Interviewer: The target is osmotically-inducible protein OsmY from an unclassified Rhizobium, possibly just one domain of it: MPVRERHLQLVHSRPANAADLESEVSASLHRAGDIDATYIFVSAHEGDVTLAGWVPLYTQIERAADVAWGVGGVRHVLNELSCSL

The starting binder is: SSSIEELRRLKRELERFLREEFEDPDRESERLHEYLQRFIAIMHAVSPDEDLEEVDRLAREILRLMKEIKEKIRRLRERNRRRERRRGRGRQ

Predicted structure:
């Protein structure tokens, strides 16, 4: 319980409007050396981040969500990525 | 079929949206979010009986359009921030 409240406070104490959150998540995805973010669309709405589009390797699907979850201000990640043929 | 026609309609709506003159970046961002939710719903409903290559092609075009709209909104926000800084520092 206390850890969850501290986590929520830390997320809240890093306030970012949706545009700033989108930019930070997108930058984090592009800086990760193991993700091709070329076809990833990032959308943020009230702390909820959606990842849509394609990655070239199936392992990048979960990896992209892990990166997004690590960005301050993210409360939830909806992972809609697919692996392209 | 149903999903392909929905994707074509969504694409046309996004093309119209991209051509509009944007005034309020928060309102336009909310509209774009609604289009994204509609896109996700369509993709979840795609049947394996559909022409999946055409579905993929349309979906890539839609995501490209949404990226263009998002960039247009970002430029408007930056333009608004510059205008607010000038008003705050301008000769009164």
């Amino acid at each position: 319980m206390p850890v969850r409240e501290r986590h929520l406070q830390l997320v809240h104490s890093r306030p970012a409007n949706a545009a700033d959150l989108e930019s930070e998540v997108s930058a984090s995805l592009h800086r990760a050396g193991d993700i091709d973010a070329t076809y990833i669309f990032v959308s943020a709405h009230e702390g909820d981040v959606t990842l849509a589009g394609w990655v070239p390797l199936y392992t990048q699907i979960e990896r992209a969500a892990d990166v997004a979850w690590g960005v301050g201000g993210v409360r939830h990640v909806l992972n809609e990525l697919s692996c392209s043929l | 079929s149903s999903s392909i026609e929905e994707l074509r309609r969504l694409k046309r709506e996004l093309e119209r949206f991209l051509r509009e003159e944007f005034e309020d970046p928060d309102r336009e961002s909310e509209r774009l979010h609604e289009y994204l939710q509609r896109f996700i719903a369509i993709m979840h409903a795609v049947s394996p009986d559909e022409d999946l290559e055409e579905v993929d092609r349309l979906a890539r075009e839609i995501l490209r359009l949404m990226k263009e709209i998002k960039e247009k909104i970002r430029r408007l926000r930056e333009r608004n921030r510059r205008r607010e800084r000038r008003r705050g520092r301008g000769r009164q």

Designer: All structures and outcomes here are computed, with each swap judged from a predicted complex rather than measured.

Interviewer: Take I40→N/D56→L on the starting binder, our template until something beats it. Binder I40 rests against target E80, and binder D56 grazes target W54. Would the predicted hold be firmer?

Designer: No, less firm, and the model cannot place this variant reliably. Asparagine may lose useful nonpolar packing, but either swap could be responsible.

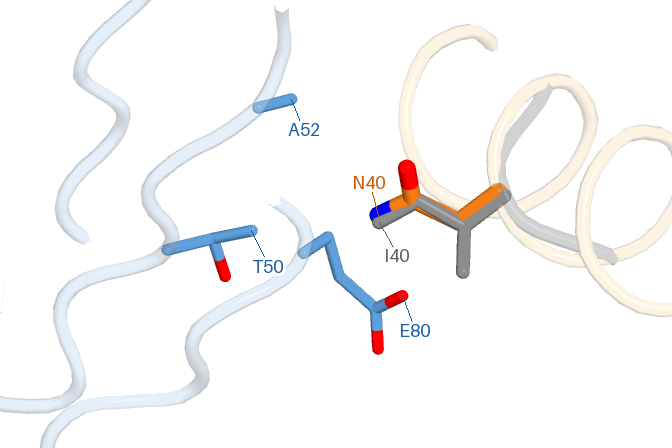
I40→N laid onto the template's pose, with the old side chain gray, the new one orange and target T50, A52 and E80 blue. The close-ups each come from a single predicted structure, whose polar contacts are dashed; the text counts only contacts that most of the models share.

Interviewer: In D56→E/R60→E, binder D56 again grazes target W54, while binder R60 lies against it. Is predicted affinity enhanced?

Designer: No, comparable, so the template stays. E56 reaches target L85 and E60 moves to target Y39. Binder L32 and H33 gain contacts while L63 loses target A52, so the changes may cancel.

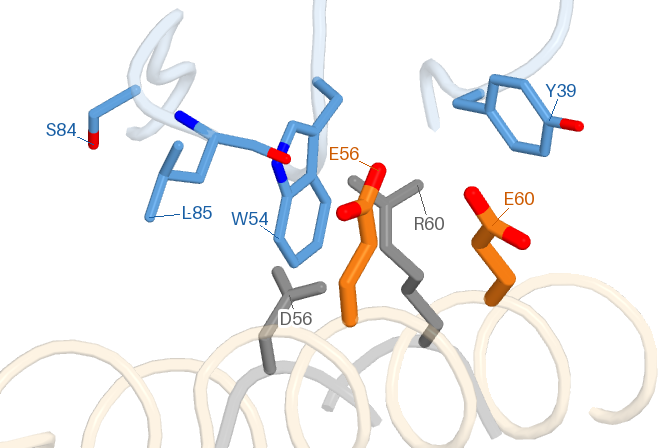
D56→E/R60→E with target Y39, W54, S84 and L85.

Interviewer: Binder I40 leans on target E80, and binder H44 hydrogen-bonds to it. How does the model rate I40→M/H44→R?

Designer: Harmful, most likely. M40 adds target A52 and R44 forms a salt bridge with E80. Despite other gains, binder E30 and H33 lose target H45, and binder L36 loses target T50. The longer side chains may shift the helix.

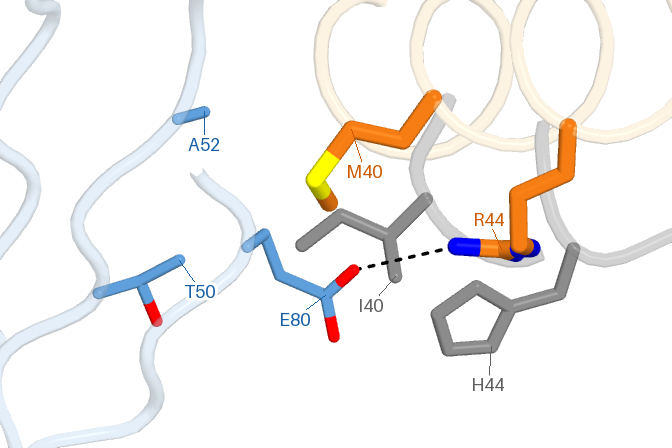
I40→M/H44→R with target T50, A52 and E80.

Interviewer: Next is L63→F/K67→F. Binder L63 touches target A52 and W54. Binder K67 touches target F41 and hydrogen-bonds to the target's T38 backbone. Does this strengthen predicted binding?

Designer: Yes, greatly, and this becomes the template. F63 covers target F41, A52, G53 and W54, while F67 covers target Y39, I40 and F41. Binder L32 also gains F41, and binder H33 a hydrogen bond to target S43. Broad rings probably suit this aromatic patch, though the credit can't be divided.

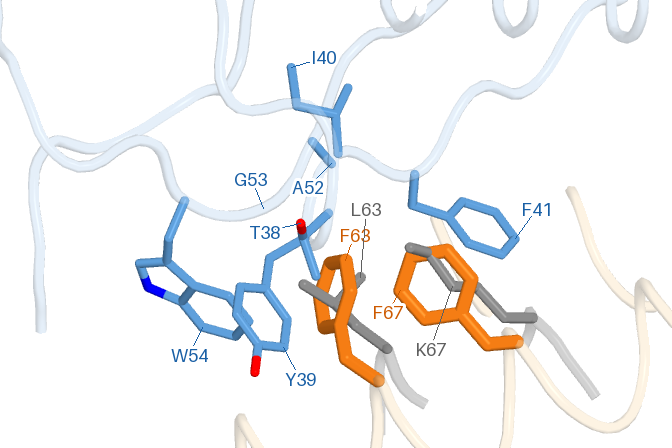
L63→F/K67→F with target T38 through F41 and A52 through W54.

Interviewer: Consider A59→V/R60→L/K70→G. Binder A59 and R60 now skim target W54, and R60 also L85. Binder K70 forms a salt bridge with target E22, lies on target F41 and hydrogen-bonds to the target's V42 backbone. Is the modelled complex more or less stable?

Designer: Far less stable, with no dependable placement. I suspect K70→G, since glycine removes all those side-chain interactions and tends to loosen helices, but it isn't isolated.

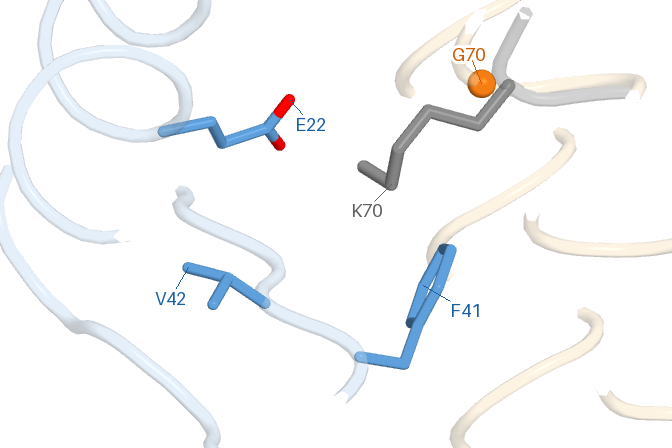
K70→G with target E22, F41 and V42.

Interviewer: M66→H/K70→R changes that same lysine and binder M66, which sits on target F41. Is it predicted to bind more tightly?

Designer: No, far less tightly, and its position is uncertain. Histidine may be too polar and rigid beside F41, or arginine may keep lysine's charge without matching its fit.

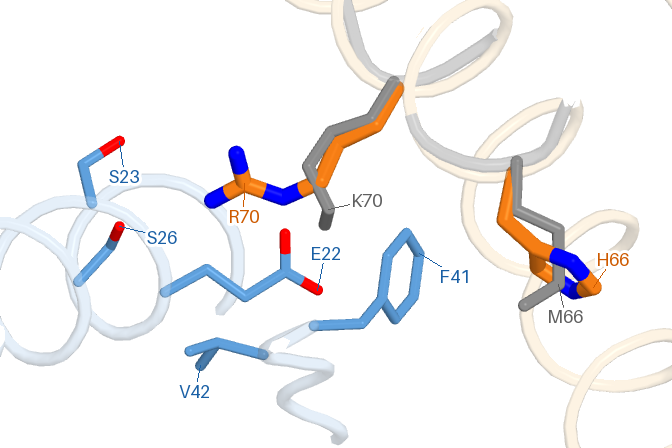
M66→H/K70→R laid onto the template's pose, with target E22, S23, S26, F41 and V42.

Interviewer: In I40→N/D56→E/F67→S, binder I40 touches target E80, binder D56 touches target L85, and binder F67 spans target Y39, I40 and F41. Would the predicted grip be firmer?

Designer: No, much less firm, with no convincing complex. D56→E appeared in a neutral variant earlier, so losing two hydrophobic side chains seems the likelier cause.

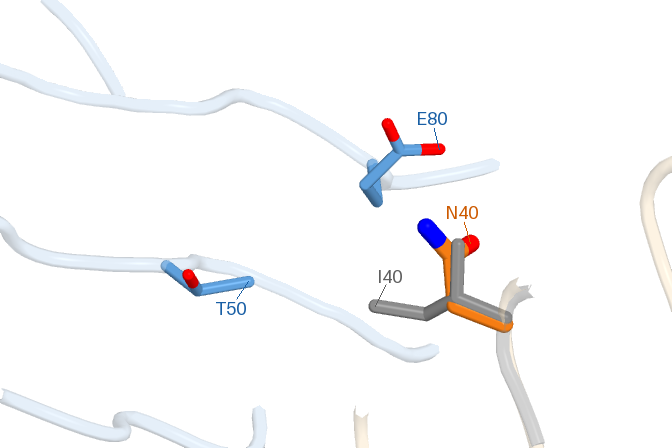
I40→N laid onto the template's pose, with target T50 and E80.

Interviewer: M66→L alone replaces the binder methionine on target F41. Is computed affinity enhanced?

Designer: No, diminished. L66 still meets F41, so the contacts don't explain it. Perhaps unbranched, flexible methionine fits the ring better.

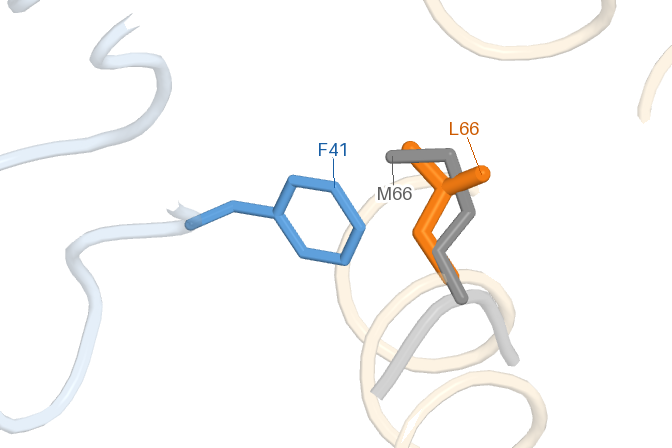
M66→L with target F41.

Interviewer: Binder Q37 brushes target T50, binder F67 covers target Y39 through F41, and binder R77 touches target A19. How does Q37→L/F67→S/R77→E rate in the prediction?

Designer: Harmful, most likely. L37 has no lasting contact, S67 only grazes F41, and E77 only grazes A19. Binder F63 shifts to target Y39 and I40, leaving A52 and G53, as though one ring were filling in for the missing one.

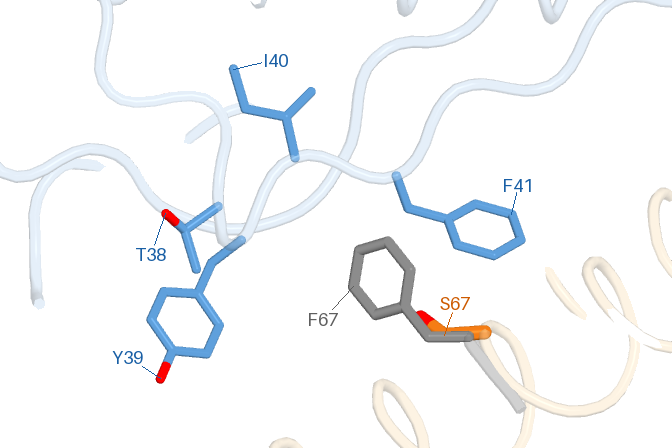
F67→S with target T38, Y39, I40 and F41.

Interviewer: Q37→M alone changes the binder glutamine that brushes target T50. Does it strengthen the modelled hold?

Designer: Yes, and it becomes the template. M37 settles onto T50, and binder R60 gains a hydrogen bond to target S84. A long nonpolar chain probably suits threonine's methyl group, and may reach where the shorter leucine did not.

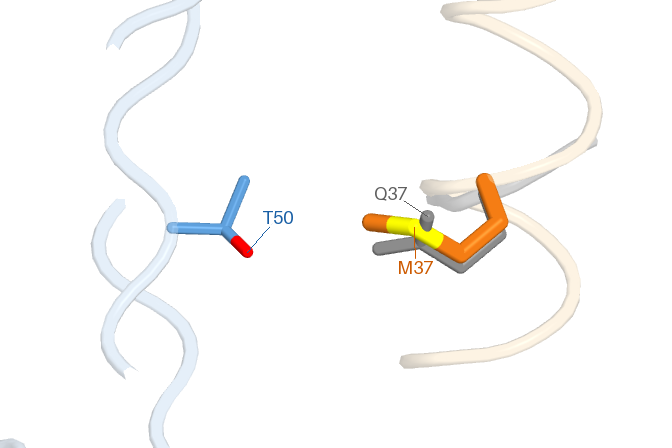
Q37→M with target T50.

Interviewer: Now L36→I/R60→E/R77→E. Binder L36 touches target F41 and T50, binder R60 target W54 and S84, and binder R77 target A19. Is the predicted complex more or less stable?

Designer: Much less stable, with no trustworthy arrangement. Isoleucine's branching near the backbone may fit poorly, or the two charge reversals may hurt. R60→E was tolerated in an earlier pair, though before R60 bonded to S84.

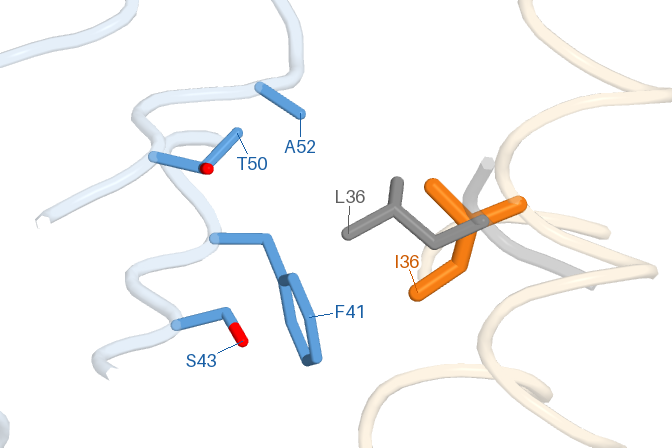
L36→I with target F41, S43, T50 and A52.

Interviewer: In I40→L/F63→Y/F67→K, binder I40 meets target E80, binder F63 covers target F41 and A52 through W54, and binder F67 covers target Y39 through F41. Is computed binding tighter?

Designer: No, far less tight. L40 keeps E80. Y63 hydrogen-bonds to the backbone of target Y39 and I40 but leaves A52 and G53, and K67 touches only F41. The new bonds apparently don't repay the lost ring packing.

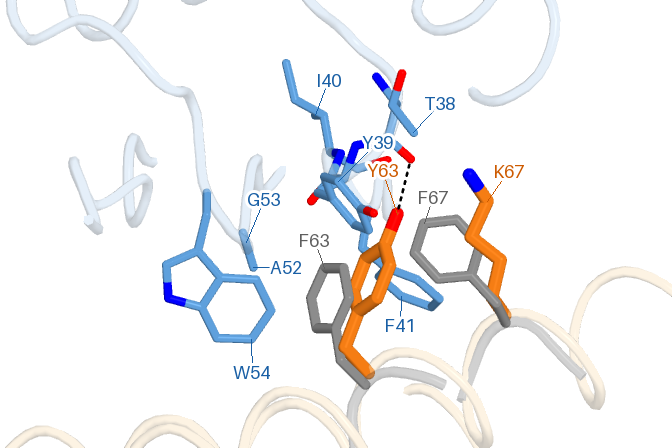
F63→Y/F67→K with target T38 through F41 and A52 through W54.

Interviewer: Binder E30 hydrogen-bonds to target H45, while binder R83 has no regular partner on the target. Would E30→D/R83→E be expected to hold more firmly?

Designer: No, about as firmly, so the template is unchanged. The shorter D30 just brushes H45, and E83 stays out of contact. That hydrogen bond seems to contribute little.

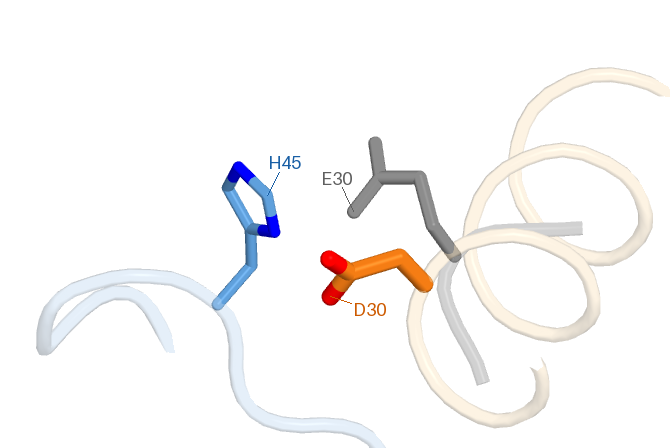
E30→D with target H45.

Interviewer: In S3→A/M43→K/A59→E, binder S3 and M43 make no consistent target contact, and binder A59 rests on target W54. Is predicted affinity enhanced?

Designer: Yes, enhanced, and all three swaps enter the template. A3 stays clear of the target, K43 grazes target S82, and E59 still rests on W54. The contacts explain little, and no swap is isolated. Charged side chains may simply suit the interface's rim.

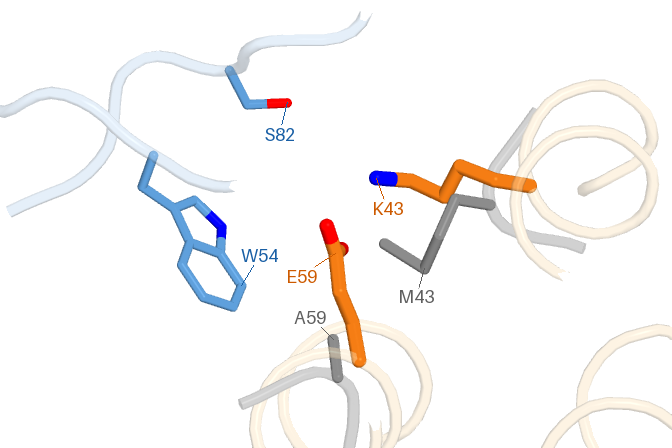
M43→K/A59→E with target W54 and S82.

Interviewer: Binder M37 sits on target T50, and binder F63 on target F41 and A52 through W54. What is the predicted verdict on M37→V/F63→R?

Designer: Very harmful, most likely, and no clear binding position emerges. Arginine would put a charge on a largely nonpolar patch, and valine may be too short to reach T50.

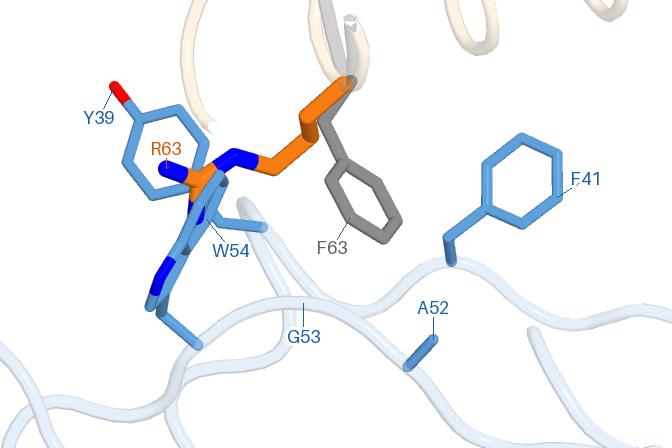
F63→R laid onto the template's pose, with target Y39, F41, A52, G53 and W54.

Interviewer: E30→M/M66→Y replaces the binder's hydrogen bond to target H45 and its methionine on target F41. Does that strengthen computed binding?

Designer: No, it gets much weaker, and the placement is unreliable. Since shortening E30 seemed harmless, I suspect the bulky tyrosine crowds F41, though E30→M could contribute.

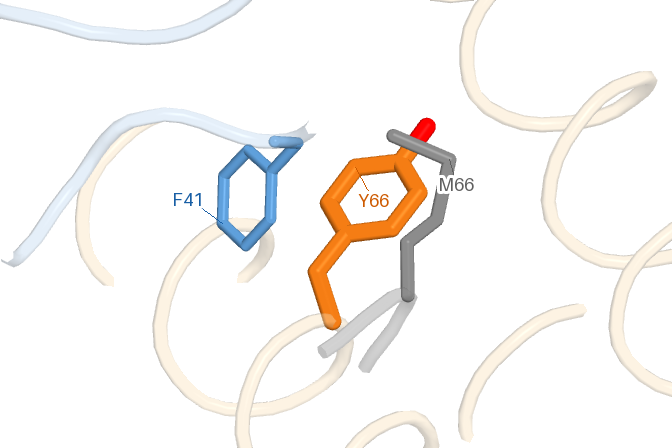
M66→Y with target F41.

Interviewer: F67→Y adds a hydroxyl to the binder ring on target Y39, I40 and F41. Is the modelled complex more or less stable?

Designer: Less stable. Y67 loses Y39 and I40 and only skims F41. The hydroxyl probably lacks room or a partner, displacing the ring.

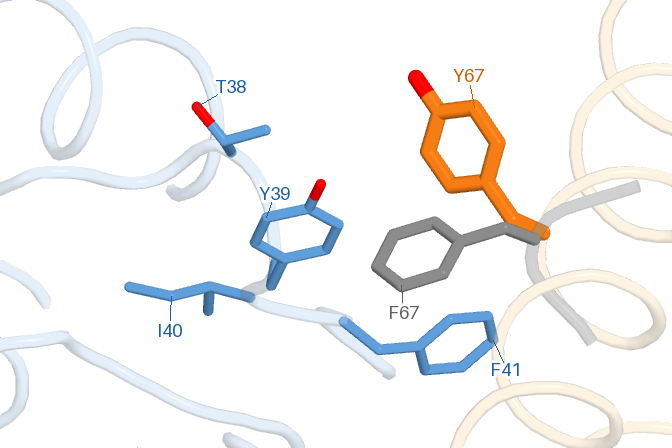
F67→Y with target T38, Y39, I40 and F41.

Interviewer: In M66→K/R77→F, binder M66 lies on target F41, and binder R77 now just grazes target A19. Is it predicted to bind more tightly?

Designer: No, far less tightly, with no settled position. Lysine resembles methionine in shape but brings a charge beside F41. That seems the likelier cause, although R77→F isn't excluded.

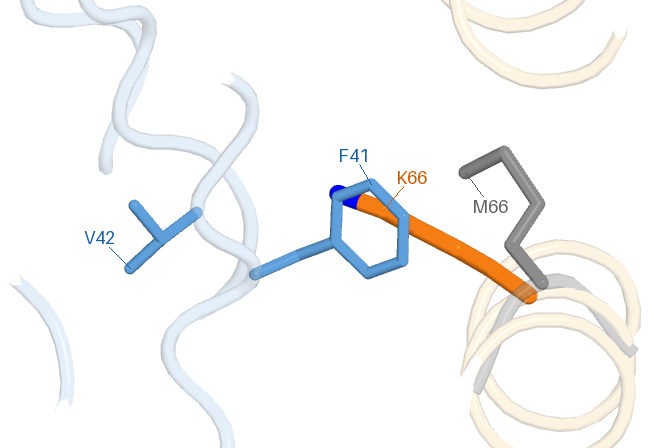
M66→K laid onto the template's pose, with target F41 and V42.

Interviewer: Which design is best overall?

Designer: The one carrying S3→A/Q37→M/M43→K/A59→E/L63→F/K67→F. It is predicted to bind far better than the start, with a confidently modelled interface. Its sequence is: SSAIEELRRLKRELERFLREEFEDPDRESERLHEYLMRFIAIKHAVSPDEDLEEVDRLEREIFRLMFEIKEKIRRLRERNRRRERRRGRGRQ

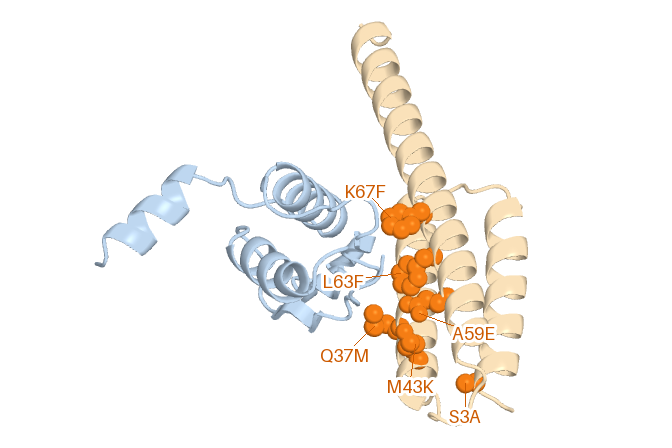
The whole final complex, with the target pale blue, the binder pale orange and side chains that differ from the start as orange spheres.

Interviewer: What does this target want from a binder?

Designer: The predictions favor nonpolar cover around target F41 and across to W54, supplied by the binder's second and third helices. Binder F63 and F67 provide broad rings, with binder L32, L36 and M66 also meeting F41. Methionine is favored at binder 66, even over leucine, and at binder 37 against target T50.

Around that core, the favored designs keep binder K70 against target E22 and the V42 backbone, and binder I40 and H44 against target E80, though none was changed alone. Binder H33 meets target S43 and H45, while E59 and R60 flank target W54. Binder 30 and 56 appear more forgiving.

The predictions argue against polar or charged side chains at binder 63, 66 and 67, even tyrosine, and against trading close packing for an extra hydrogen bond or salt bridge.